# Side-chain replacements in a minibinder for D-aminoacyl-tRNA deacylase

A lone tryptophan marks this site on D-aminoacyl-tRNA deacylase, an enzyme that removes D-amino acids from tRNA. It lies in a loop, one of several that combine with β-strands to form the surface facing a 64-residue minibinder. All structures and binding effects described here, however plausible, are computed rather than measured.

Target sequence: MRAVVQRVDGASVVVAGETVGEITGEGLCVLVGVTHDDTPEKAAQLARKLWSVRVLENEKSCSDVNAPLLVISQFTLYGDARKGRRPTWNAAAPGPVAEPLVDEVVARLRELGAHVETGRFGADMRVSLTNHGPFTVLIDV

Starting binder: HYRVSLELKFRALDRPGAVVTAYLDADGRIVRVEPSDNVTPEQLEERLRQARRVAELLNPPASQ

The binder's first strand pairs with the target's backbone from Met125 to Asn131, while its helix rests against target Val4, Gln6 and Leu31. Every replacement is in the binder, and each variant is built on the running best.

## The C-terminal loop and the paired strand

The variant p.Pro61Ala scores above the starting design and becomes the running best. In the binder's C-terminal loop, proline only grazes target Ala81, whereas alanine nestles against Gly79, Asp80, Pro87 and Trp89. Removing the proline ring probably lets the loop settle closer to the target.

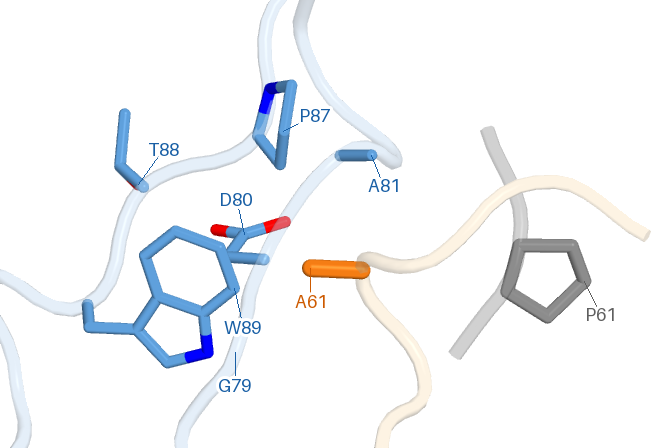
The replacement p.Pro61Ala near target Gly79, Asp80, Pro87 and Trp89, with the old side chain overlaid in gray, the new one orange and target residues blue. Dashes in these pictures mark polar contacts in a single prediction; the text counts only contacts that most of the models share.

With p.Ser5Tyr/p.Asn59Leu, the design scores level with the running best, which stays in place. Tyrosine preserves the strand's backbone hydrogen bonds and adds contact with target Arg126. In the loop, leucine trades target Thr76 for Gly79, Pro87 and Trp89. Together, the new contacts bring no net benefit.

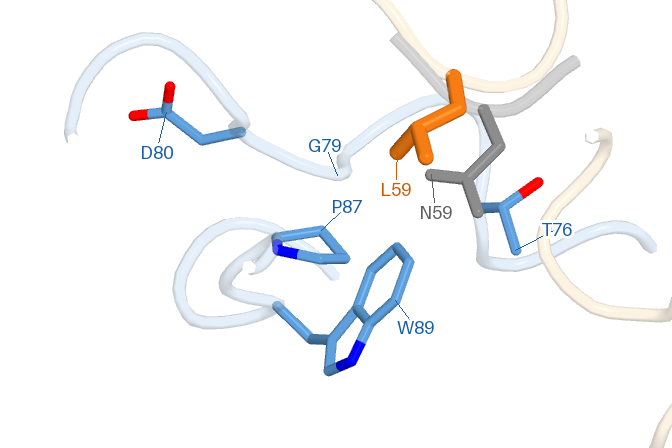
The replacement p.Asn59Leu among target Thr76, Gly79, Pro87 and Trp89.

The strand replacement p.Val4Phe scores below the running best. The binder's valine fits against target Ile72, Gln74 and Met125; phenylalanine meets Leu31, Gln74 and Val127. Nearby, binder Tyr2 loses its hydrogen bond to target Phe75, suggesting that the bulky ring displaces the N-terminus.

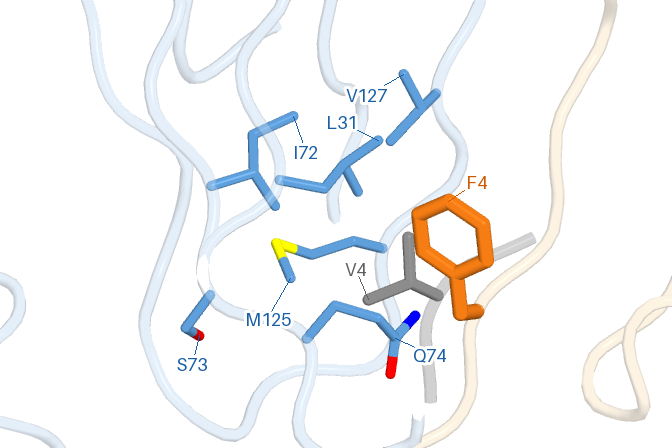
The replacement p.Val4Phe with target Leu31, Ile72, Gln74, Met125 and Val127.

For p.Ser5Trp, the result is essentially a tie, and serine stays. Tryptophan keeps the backbone pairing and also lies against target Asp124 and Arg126. As with tyrosine, no advantage appears, so this position seems to contribute mainly through its backbone.

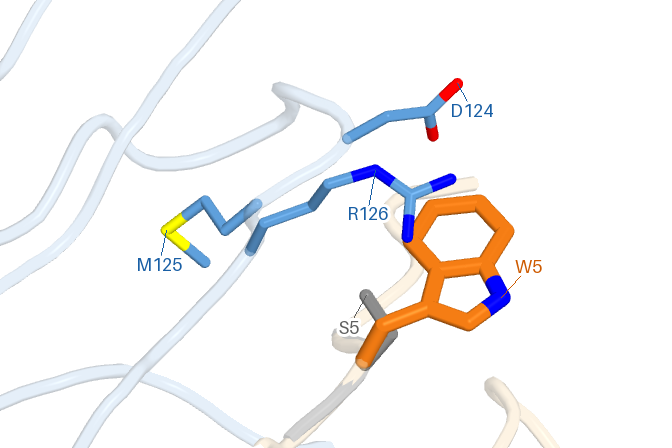
The replacement p.Ser5Trp alongside target Asp124, Met125 and Arg126.

## The loops at either end

The pair p.His1Phe/p.Ala26Thr scores below the running best. Either residue at the N-terminus touches target Phe75, and either at loop position 26 only brushes target Thr76. These contacts do not explain the decline.

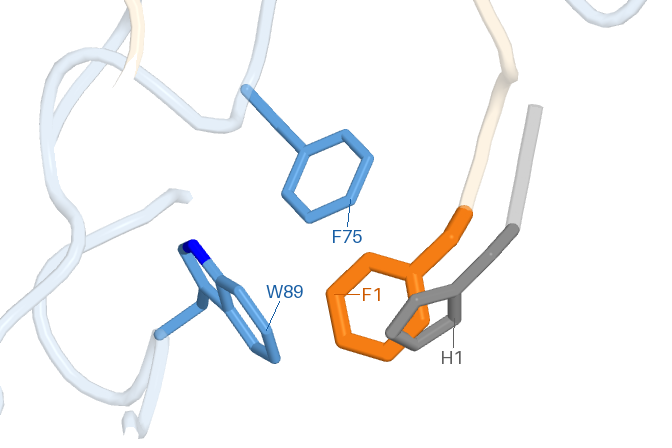
The replacement p.His1Phe with target Phe75 and Trp89.

The loop variant p.Pro60Leu scores about even and is not kept. Proline rests on target Leu77, while leucine finds no lasting partner. Contacts gained by binder Tyr2 and Leu6 may offset this and other losses along the helix.

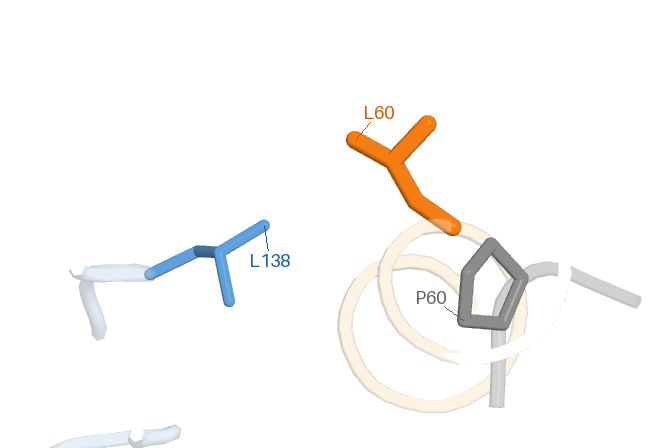
The replacement p.Pro60Leu, with the old binder overlaid on the new pose and target Leu138 shown.

With p.Tyr2Ser, the design scores above the running best and takes its place. Tyrosine spreads over target Ser73, Gln74, Phe75, Phe121 and Gly122, whereas serine hydrogen-bonds to Ser73 and the Gly122 backbone. Binder His1 and Arg3 also gain bonds to the backbone of target Ala93 and Ala123, respectively. A small polar residue apparently lets the whole segment sit more snugly.

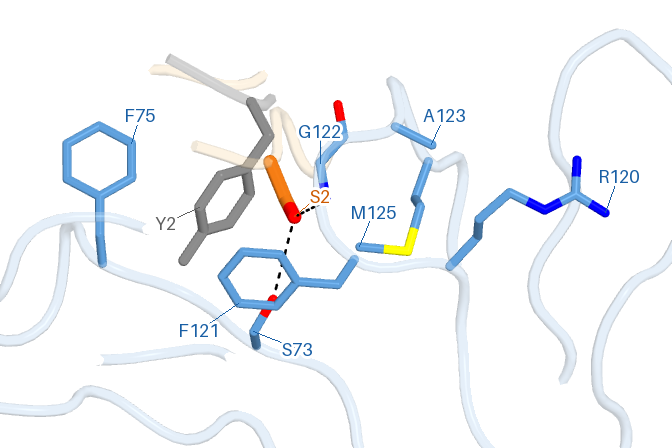
The replacement p.Tyr2Ser near target Ser73, Phe75, Phe121 and Gly122.

## The strand, the helix and the adjoining loop

The variant p.Leu8Phe/p.Asn59Glu scores far below the running best. On the strand, phenylalanine retains leucine's contact with target Leu129 and reaches Gln6, but binder Phe10 and Gln50 both lose target Pro134. In the loop, glutamate gives up asparagine's contacts with target Thr76 and Trp89. Crowding by the ring or a misplaced charge could be responsible; the pair does not separate them.

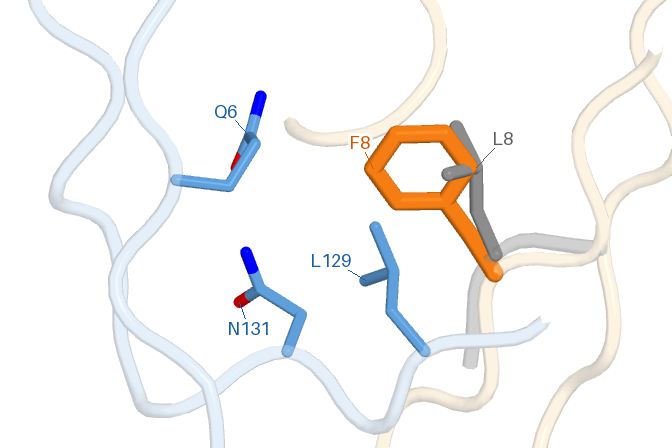
The replacement p.Leu8Phe with target Gln6, Leu129 and Asn131.

Combining strand and helix replacements in p.Glu7Pro/p.Arg47Phe gives a design that scores far below the running best. No reliable bound arrangement is predicted. Binder Glu7 ordinarily pairs with the backbone of target Val127 and Leu129, while Arg47 scarcely reaches target Gly133 and Pro134. Proline lacks the amide hydrogen needed for that pairing, making it the likelier cause, although it is not tested alone.

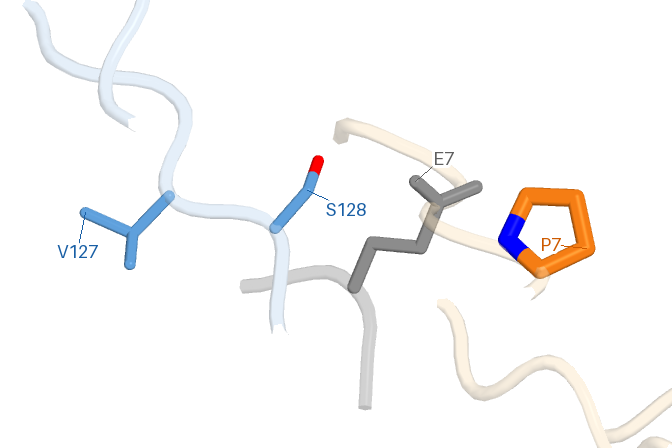
The replacement p.Glu7Pro, superimposed on the earlier pose beside target Val127 and Ser128.

On its own, p.Asn59Gln scores on a par with the running best, so asparagine remains. The longer amide loses contact with target Thr76 and the hydrogen bond to Trp89, which suggests that both are dispensable.

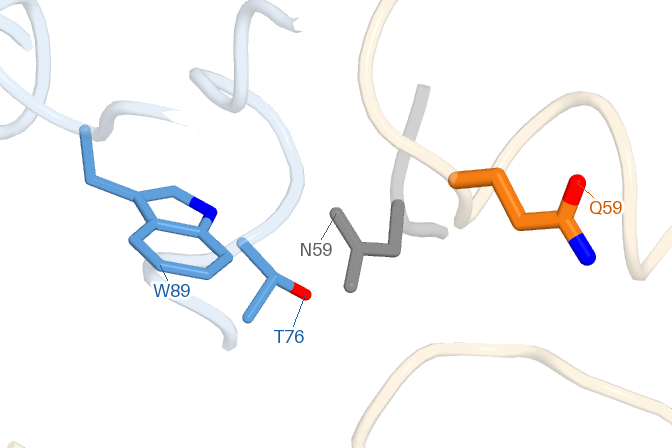
The replacement p.Asn59Gln near target Thr76 and Trp89.

At the start of the strand, p.Arg3Lys makes no appreciable difference and is set aside. Both positively charged residues lie against target Asp124 and pair through their backbones with Ala123 and Met125, consistent with their being interchangeable.

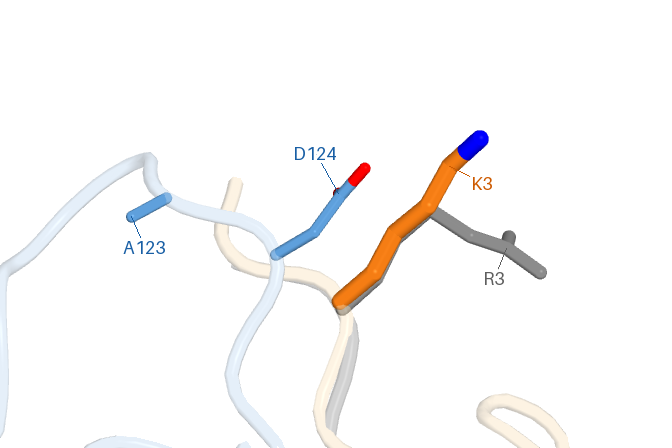
The replacement p.Arg3Lys beside target Ala123 and Asp124.

Farther along, p.Lys9Arg scores level with the running best and is not adopted. Arginine keeps lysine's backbone pairing and adds hydrogen bonds to target Ser128 and Thr130. Binder Glu7 loses its own bond to Ser128, however, so gain and loss may cancel.

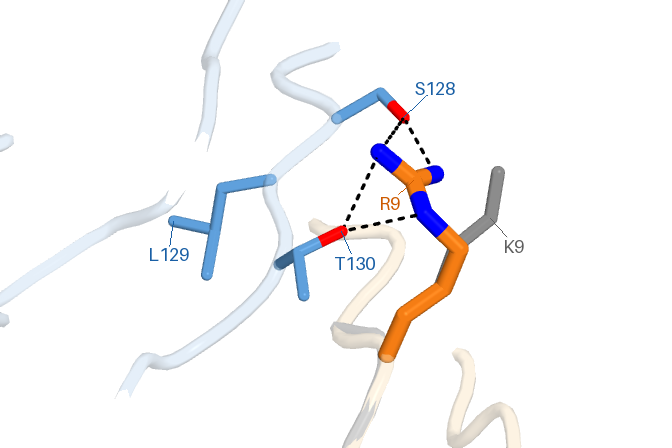
The replacement p.Lys9Arg along target Ser128, Leu129 and Thr130.

The pair p.Arg11Met/p.Leu58Arg scores far below the running best, and its placement on the target is uncertain. It removes both the salt bridge from strand residue Arg11 to target Asp9 and the helix leucine seated against target Val4, Leu31 and Leu77. Burying a charge in that hydrophobic patch would probably be costly, but either replacement may contribute.

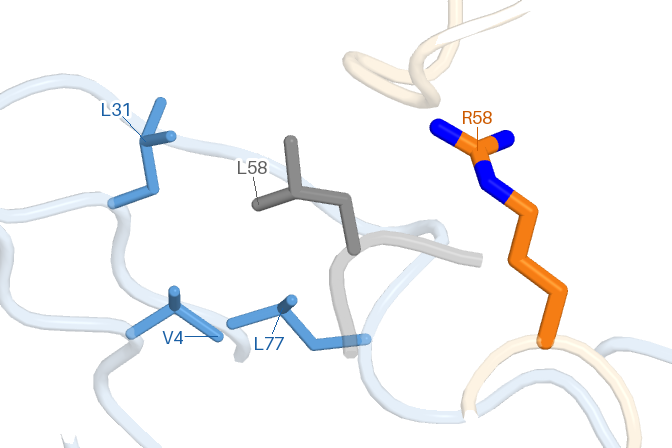
The replacement p.Leu58Arg, superimposed on the earlier pose among target Val4, Leu31 and Leu77.

In the helix, p.Arg53Gln scores about the same as the running best, and arginine is retained. Arginine only skims target Thr136, and glutamine makes no persistent contact, as might be expected of a peripheral position.

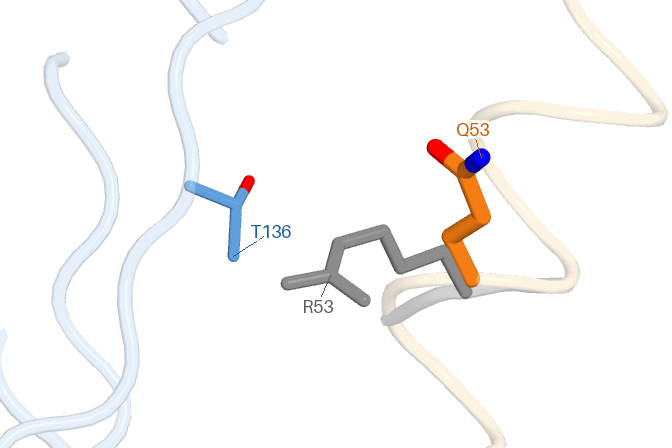
The replacement p.Arg53Gln near target Thr136.

The loop variant p.Asn59Phe/p.Ser63Arg scores above the running best, and both replacements are carried forward. Phenylalanine stays against target Thr76 but gives up Trp89. Arginine hydrogen-bonds to the backbone of target Gly84, whereas serine has no stable partner. Its longer reach may help, as may the ring's nonpolar surface, but neither can be credited separately.

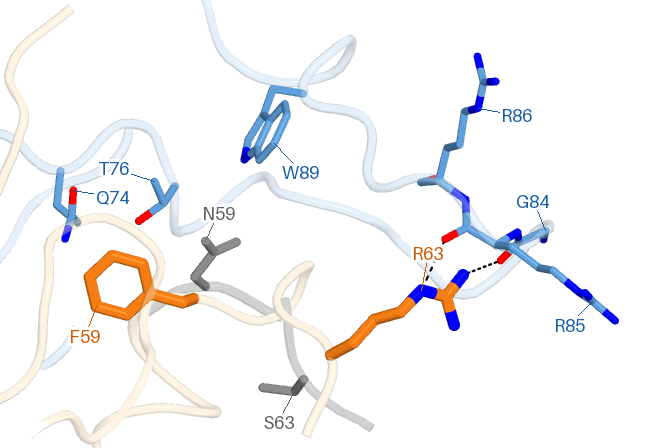
The replacements p.Asn59Phe/p.Ser63Arg with target Thr76, Gly84 and Trp89.

With p.Phe10Gln, the design scores far below the running best. Near the end of the binder's strand, phenylalanine presses against target Asn131 and Pro134, which glutamine hardly touches. Aromatic rings pack well against proline, and a flexible polar amide seems a poor substitute.

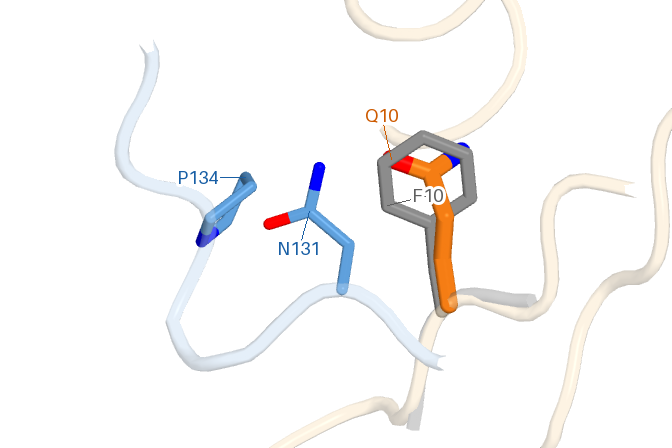
The replacement p.Phe10Gln beside target Asn131 and Pro134.

## The whole interface

The best design overall carries p.Tyr2Ser/p.Asn59Phe/p.Pro61Ala/p.Ser63Arg. It scores far above the starting design, and its interface is predicted with confidence.

Final binder: HSRVSLELKFRALDRPGAVVTAYLDADGRIVRVEPSDNVTPEQLEERLRQARRVAELLFPAARQ

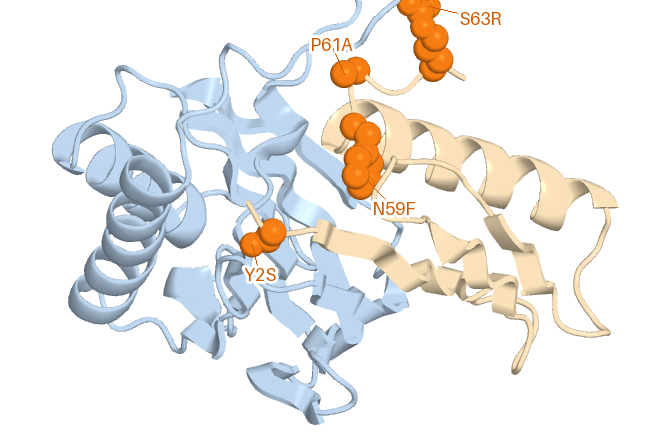
The final complex, with the target pale blue, the binder pale orange and side chains that differ from the start as orange spheres.

The predictions favor a binder whose residues 3, 5, 7 and 9 pair with the target's backbone from Ala123 to Asn131. Around that strand, they favor an aromatic ring at binder position 10, against target Pro134, and compact residues elsewhere: serine at 2, valine at 4 and alanine at 61. Paired replacements lend less direct support to leucine at 8 and 58, arginine at 11, and Phe59 together with Arg63.

The changes to avoid are a bulky ring at binder position 4, a polar amide at 10 and, more tentatively, proline within the strand or a charge at 58. The alternatives tried at 3, 5, 9, 53 and 60 leave predicted binding about the same, even where they add contacts.